# Reading a Nanobody Interface on ErpA, One Mutation at a Time

The target is the iron-sulfur cluster insertion protein ErpA from Acetoanaerobium, and the binder is a nanobody; residues are numbered sequentially along each chain as shown. Every structure and every binding outcome here is computed by a model, and none has been measured.

Target sequence: MSITVDKKASDELKSILSEKNINTDTLRIFLSGMGSSGPMFNLAQDEAKDSDLKVEFEGLNFVVDKTLVSQYDGFEVLYVEQGDMGGVYVQALNVGESSGCSSCSGCS

Starting binder sequence: QVQLVESGGGLVQAGGSLRLSCAASGFTVENYNVAWYRQAPGKEREWVAAIKAVFDSTKYADSVKGRFTISRDNAKNTVYLQMNSLKPEDTAVYYCYVWRPSEYWGQGTQVTVSA

Here is the predicted structure of the unmutated complex.
């Protein structure tokens, strides 16, 4: 499975979408930035494209560009328990190549 | 280089309003979960509110629900805390805090609510 979705994360996402009056079944996983600990991923409402891998989980569709799946070997949509600061978190299965890229920085 | 700078604190009468700002530099606040904490004299630091990177989801401590609103302006790389219906019990130093994947604290801004 190239996208794994935690039930608690799915339930929280449905709650968030309802609270914000966002009328969509489809959520895109995308690279939102590059932090000090590696790539950062987020979710946004979007429509599926022919270039996407799509996984349905309990009435939600999670889409991601197939090139991102190839680069990062898949994704997890998780719920992180951190007291009042916890919530939905998206992470890639394999981020080692991004942290070790020597051609990007010229030496590492 | 990474900095969080709080502003907007001051002295206000009970029932009044203030808007706190947390301006970030050295990183893009849009990709991070951001929280406000506060510490009153003689008390431990307590969580007040958070805004999450995923859909800008917000959460509030029970003591401030309905009175405080956290928001984010990504164009200005700034998080706000709108504080309405202020009470003397809200008197504290307010700190901006960023976590995941990095942890940063601001220096704080004083809010004083007079009876």
């Amino acid at each position: 499975m190239s996208i794994t979705v935690d039930k608690k994360a799915s339930d929280e996402l449905k709650s968030i979408l309802s609270e914000k009056n966002i009328n969509t079944d489809t959520l895109r996983i995308f690279l939102s930035g590059m932090g000090s600990s590696g790539p950062m991923f987020n979710l946004a409402q979007d429509e599926a494209k022919d270039s996407d891998l799509k996984v349905e989980f309990e009435g939600l569709n999670f889409v991601v560009d197939k090139t991102l799946v190839s680069q990062y070997d898949g994704f997890e949509v998780l719920y992180v328990e951190q007291g009042d600061m916890g919530g939905v978190y998206v992470q890639a299965l394999n981020v080692g190549e991004s942290s070790g890229c020597s051609s990007c920085s010229g030496c590492s | 280089q990474v900095q969080l700078v709080e502003s907007g604190g001051g002295l206000v009468q009970a029932g009044g309003s203030l808007r706190l700002s947390c301006a970030a530099s050295g990183f893009t606040v849009e990709n991070y979960n951001v929280a406000w904490y506060r510490q009153a004299p003689g008390k431990e630091r307590e969580w007040v509110a958070a805004i999450k990177a995923v859909f800008d989801s917000t959460k509030y401590a029970d003591s401030v629900k309905g009175r405080f609103t956290i928001s984010r302006d990504n164009a200005k790389n700034t998080v706000y805390l709108q504080m309405n219906s202020l009470k003397p019990e809200d008197t504290a130093v307010y700190y901006c805090y960023v976590w995941r994947p990095s942890e940063y604290w601001g220096q704080g801004t004083q809010v004083t609510v007079s009876a």

## CDR2 and CDR1 near M85

Step 1 is K52Y, in CDR2 of the binder. K52 rests against the target's M85, and its side chain hydrogen-bonds to the backbone of G86. With tyrosine here, predicted affinity is higher, so K52Y is carried forward into the incumbent. Y52 keeps both contacts and spreads onto G86 and G87, while the binder's K59 gains a salt bridge with E12. A likely reason is that an aromatic ring offers more surface to this stretch than a lysine chain does.

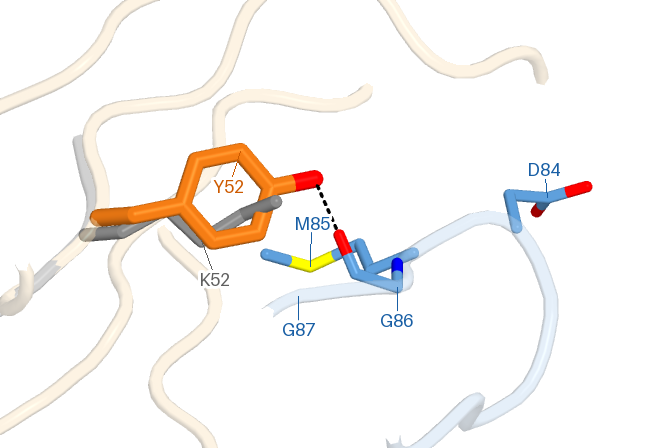
K52Y with target residues D84, M85, G86 and G87; the old side chain is gray, the new one orange and the target blue. Each close-up shows one of several predicted models, with close polar atoms joined by dashes; the text goes by what most predictions agree on, which may be fewer bonds.

Step 2 is N33P + F55Y, one mutation in CDR1 and one in CDR2. N33 only grazes M85. F55 sits among L13, I16, L17, K20, I22, L27, L43 and A44 of the target, and its backbone hydrogen-bonds to K20. The pair is predicted to bind far more weakly, and the incumbent stays. The model finds no placement it trusts, so there are no new contacts to read, and the two mutations cannot be separated. Tyrosine's added hydroxyl may suit such greasy surroundings poorly.

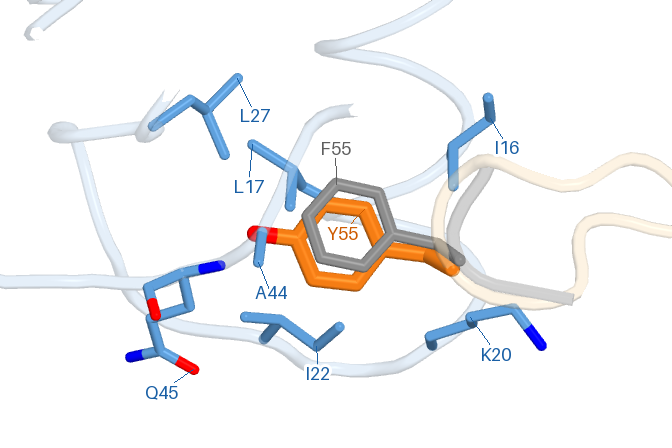
F55Y with target residues I16, L17, K20, I22, L27, A44 and Q45.

## Position 57 and the target's helices

Step 3 is S57N, in CDR2. S57 touches the target's I16, on a helix that also carries E12. The calculation hardly distinguishes the variant from the incumbent, which is kept. N57 still touches I16 and adds a hydrogen bond to E12. One more polar contact, probably at the edge of the interface, seems to add little.

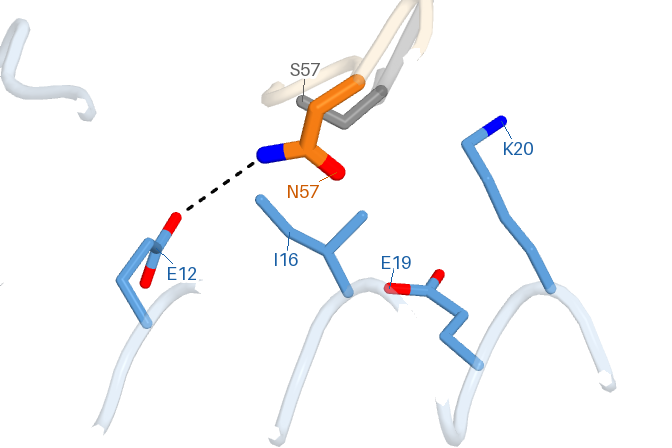
S57N with target residues E12, I16, E19 and K20.

Step 4 is S57R, which starts from the same serine and the same I16 contact. Predicted affinity is again about level, and the incumbent does not change. R57 forms salt bridges with E12 and E19, hydrogen-bonds to S15 and keeps its contact with I16. The charges match well, so the contacts alone do not explain why the prediction fails to move.

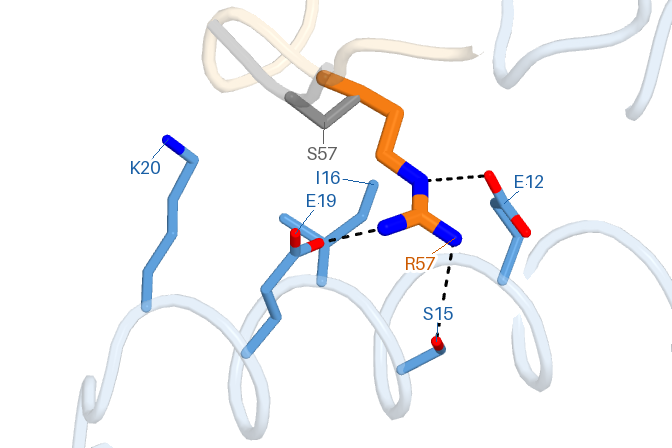
S57R with target residues E12, S15, I16, E19 and K20.

## The three CDRs over the strands

Step 5 is N33W + A53N, in CDR1 and CDR2. N33 barely reaches M85, and A53 hydrogen-bonds to N42 through its backbone. The double mutant comes out far ahead in the prediction, and both mutations join the incumbent. W33 now covers V80, M85, G86 and G87; N53 keeps the backbone bond and also lies against N42. Around them, W99 reaches Y89, R100 reaches M40, and the backbone of D56 bonds to K20. The large aromatic surface of W33 is the more obvious gain, but this step does not divide the credit.

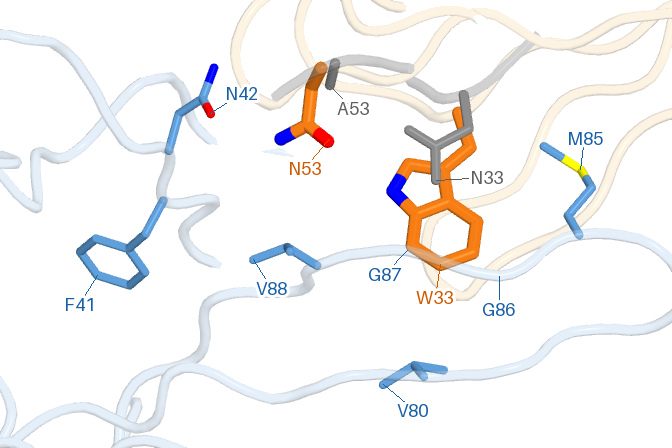
N33W and A53N with target residues F41, N42, V80, M85, G86, G87 and V88.

Step 6 is Y97F + E103W, both in CDR3. Y97 hydrogen-bonds to Q82 and packs against M85; E103 comes only lightly near Q82. The pair is disfavored by the calculation, and the incumbent stands. F97 holds on to M85 but, lacking a hydroxyl, loses the bond to Q82, which may explain part of the drop. W103 settles on nothing in the target, and N31 and D56 each lose a contact. Neither mutation can be blamed alone.

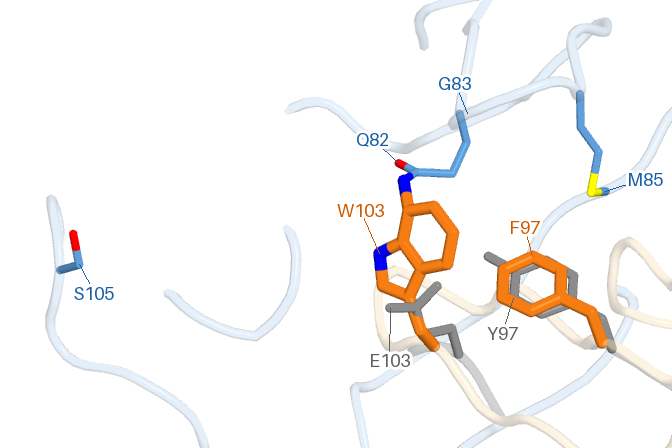
Y97F and E103W with target residues Q82, G83, M85 and S105.

Step 7 is R100K + S102K, also in CDR3. R100 lies against M40 and Y89, and its side chain hydrogen-bonds to the backbone of F41 and V90. S102 just brushes S37. Predicted affinity stays about where it was, so the incumbent is retained. K100 keeps only the contact with Y89, and K102 has no lasting partner. Lysine is also long and positively charged, which may be enough to stand in for arginine here.

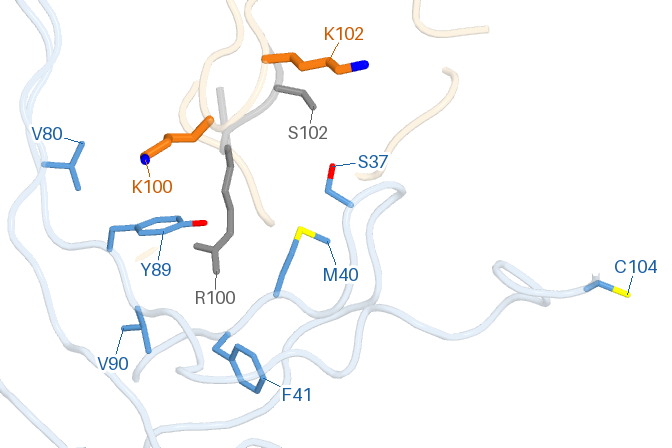
R100K and S102K with target residues S37, M40, F41, V80, Y89, V90 and C104.

Step 8 is Y32K + N53H, in CDR1 and CDR2. Y32 packs against M40, while N53 touches N42 and bonds to it through its backbone. The variant is predicted to bind more weakly, and neither mutation is kept. H53 preserves both N42 contacts, but K32 scarcely meets M40, and N31, W99 and R100 each lose a contact as well. Trading an aromatic ring for a charged chain beside a methionine is a plausible cause, though the pair was not split.

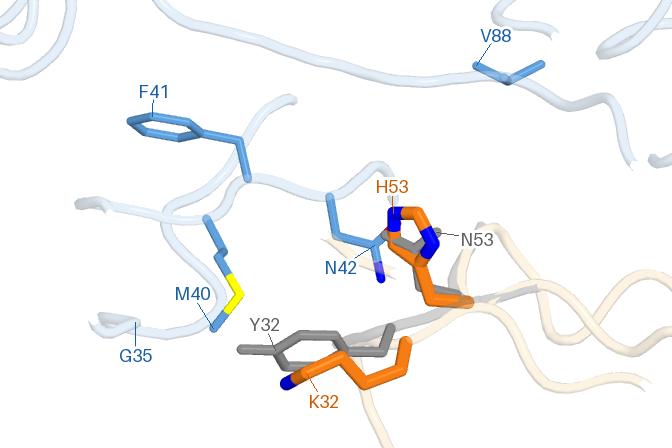
N53H and Y32K with target residues G35, M40, F41, N42 and V88.

Step 9 is W33D + Y52L. W33 covers V80, M85, G86 and G87; Y52 packs on M85, G86 and G87 and hydrogen-bonds to the backbone of G86. Predicted affinity is much lower, and the incumbent remains. D33 has no lasting contact and L52 only skims the two glycines, while N31, Y37 and N53 lose contacts too. Two aromatic rings disappear at once, which probably accounts for much of the loss but leaves their shares unknown.

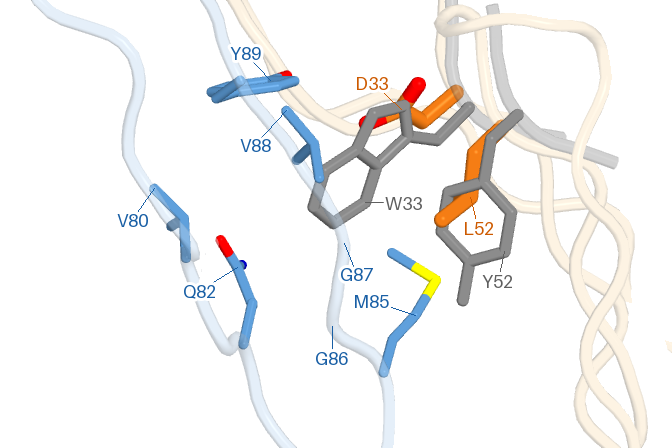
W33D and Y52L with target residues V80, Q82, M85, G86, G87, V88 and Y89.

## CDR3 near Y89, and position 50

Step 10 is P101G, in CDR3. P101 has only light contact with S37 and Y89. Even so, the variant falls far behind in the prediction and is dropped. The model offers no trustworthy pose, and the few contacts P101 made do not explain so large a change. Glycine is much more flexible than proline, so the loop may lose its shape.

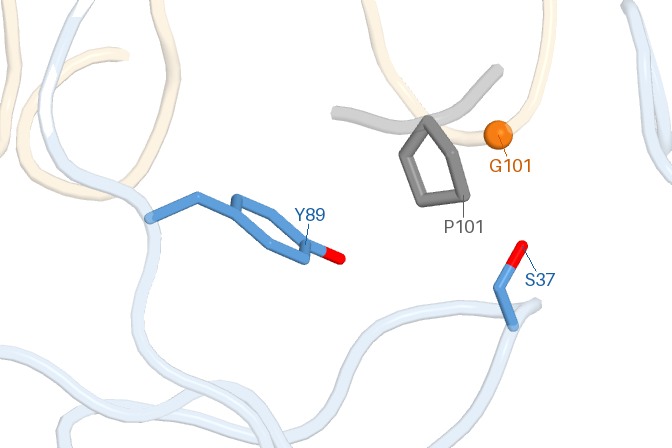
P101G, laid onto the earlier design's pose, with target residues S37 and Y89.

Step 11 is S102G, one residue along. S102 barely meets S37. The prediction is essentially unchanged, and the incumbent is kept. G102 makes no steady contact, and R100 loses its bond to the backbone of V90. Since S102 contributes little here, removing its small side chain would be expected to cost little.

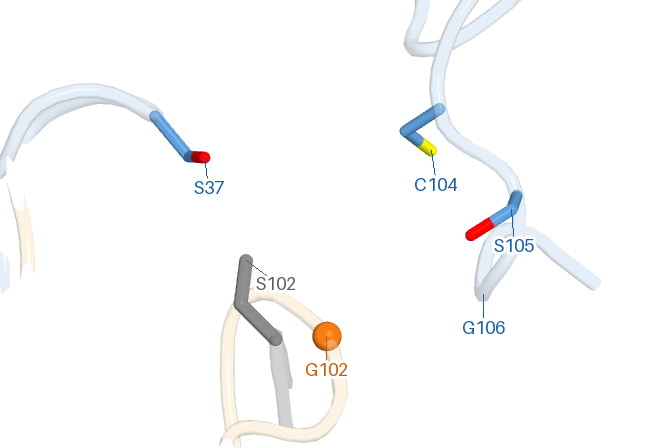
S102G with target residues S37, C104, S105 and G106.

Step 12 is A50L, in CDR2. A50 lies at the margin of M85. The calculation favors neither version, so alanine stays. L50 packs properly on M85 and Y52 gains contacts with V88, but N31 loses its contacts with S32, and W33 loses M85. The gains and losses may roughly cancel.

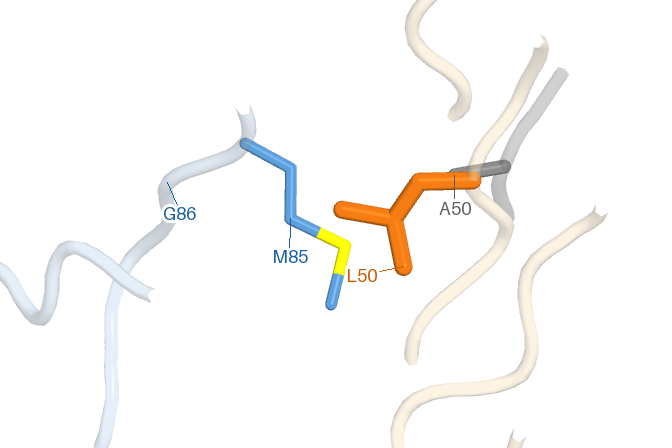
A50L with target residues M85 and G86.

Step 13 is W99N, in CDR3. W99 packs on V80, Q82 and Y89 and also hydrogen-bonds to Q82. The mutant is predicted to bind far more weakly, and tryptophan stays in the incumbent. No reliable pose emerges, so the new contacts are unknown. Asparagine is small and polar, and probably cannot replace the broad aromatic surface.

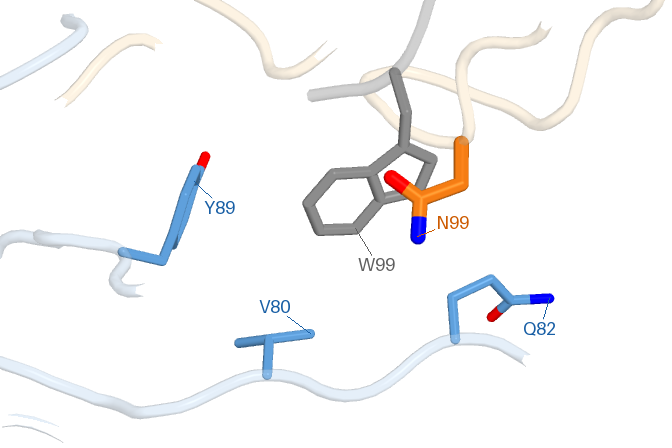
W99N with target residues V80, Q82 and Y89.

## Position 57 again

Step 14 is S57R, now tried in a binder that carries W33 and N53. S57 still touches only I16. This time the mutation comes out ahead in the prediction, and R57 enters the incumbent. It forms salt bridges with E12 and E19 and keeps I16; S102 gains a hydrogen bond to S36, while N53, D56 and W99 each lose a contact. Opposite charges plausibly help, but the contacts do not show why the same mutation made little difference in step 4.

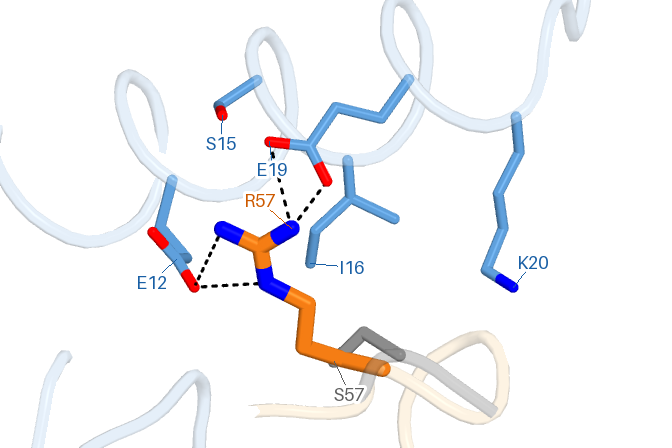
S57R with target residues E12, S15, I16, E19 and K20.

## Positions 33, 100 and 52 over the strands

Step 15 is W33N, which tests position 33 alone. W33 now packs on V80, M85, G86, G87 and Y89. Predicted affinity drops sharply, and W33 is retained. N33 keeps no steady contact, and Y52 leaves M85 even as Y37 and W47 move onto it. The likely reason is the loss of a large aromatic side chain that the small, polar asparagine cannot match.

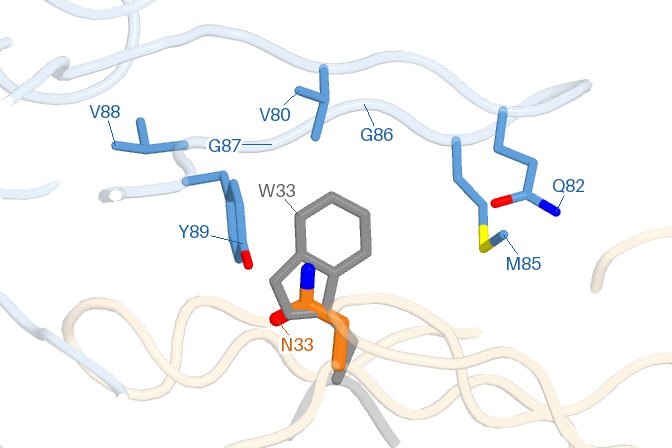
W33N with target residues V80, Q82, M85, G86, G87, V88 and Y89.

Step 16 is R100V. R100 packs on M40 and Y89 and bonds to the backbone of F41 and V90. The variant is predicted to bind more weakly, so arginine stays. V100 only grazes S37; W99 and E103 pick up bonds to Q82, but W33, A50 and S102 lose contacts. Valine is probably too short and too nonpolar to do the job of a long, charged chain.

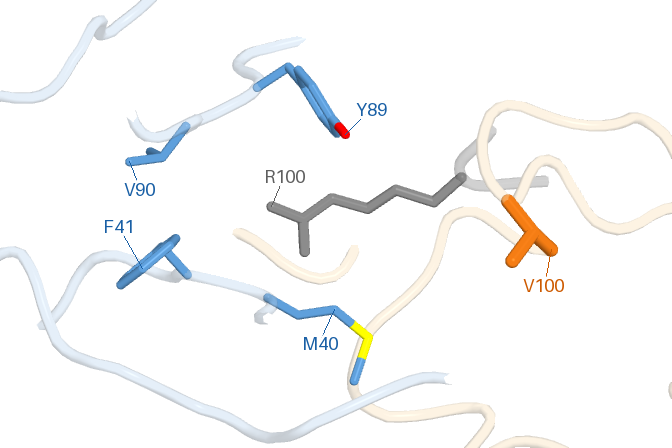
R100V with target residues M40, F41, Y89 and V90.

Step 17 is Y52H. Y52 packs on M85, G86 and G87 and bonds to the backbone of G86. Histidine is strongly disfavored by the calculation, and the incumbent holds. H52 bonds to the backbone of M85 instead and no longer packs on any of the three; W33, Y37 and S102 also lose contacts. Its smaller, more polar ring probably covers this surface less well.

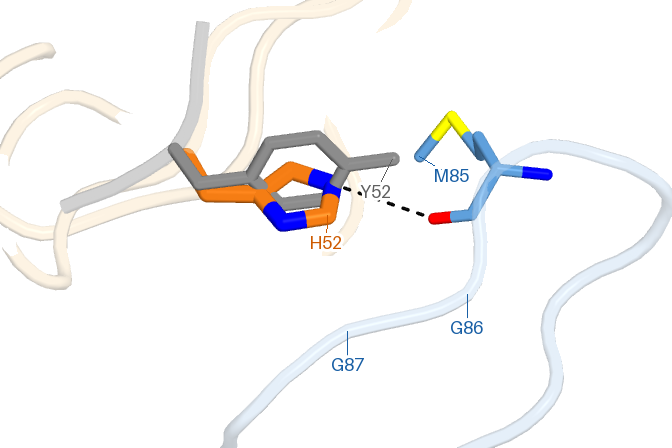
Y52H with target residues M85, G86 and G87.

Step 18 is W33F + R57S. W33 packs on V80, M85, G86, G87 and Y89, while R57 pairs with E12 and E19 and touches I16. The double mutant lands far behind in the prediction, and neither change is kept. F33 retains V80, G87 and Y89 but loses M85 and G86; S57 hardly reaches I16. Both the smaller ring and the missing charge may matter, and the pair does not say how much each costs.

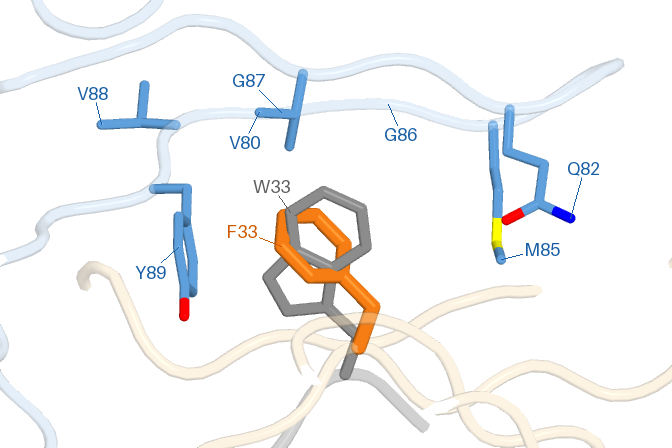
W33F with target residues V80, Q82, M85, G86, G87, V88 and Y89.

## The resulting binder

The best design carries N33W, K52Y, A53N and S57R, and its predicted affinity is far higher than that of the starting binder.

Final binder sequence: QVQLVESGGGLVQAGGSLRLSCAASGFTVENYWVAWYRQAPGKEREWVAAIYNVFDRTKYADSVKGRFTISRDNAKNTVYLQMNSLKPEDTAVYYCYVWRPSEYWGQGTQVTVSA

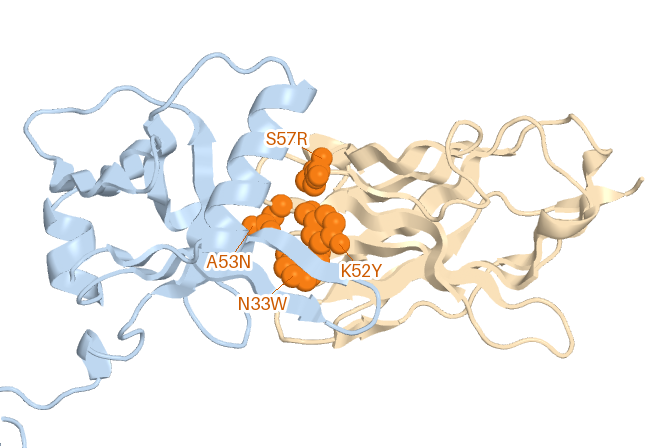
The whole final complex, with the target pale blue, the binder pale orange and the side chains that differ from the start as orange spheres.

## What this target wants from a binder

The predictions favor broad aromatic side chains over the strand residues V80, M85, G86, G87 and Y89. Tryptophan at 33 and tyrosine at 52 have the clearest support: asparagine at 33 and histidine at 52 each cost a great deal alone. W99 also looks essential, although asparagine is its only tested replacement. F55 fills the greasiest part of the interface and is best left alone, but its one test came with N33P.

Near E12 and E19, a positive charge at 57 is favored, though its benefit appeared only in the later background. At 100, a long basic side chain is the safer choice: valine is worse, while lysine was tolerated alongside S102K. P101 deserves protection despite its few contacts. Positions 50 and 102 look permissive in the changes tried. The roles of Y32, N53, Y97 and E103 stay uncertain, because they were changed only in pairs.

What to avoid, then, is putting small or polar residues where the aromatic rings sit, shortening the basic chain at 100, or loosening CDR3 at its proline.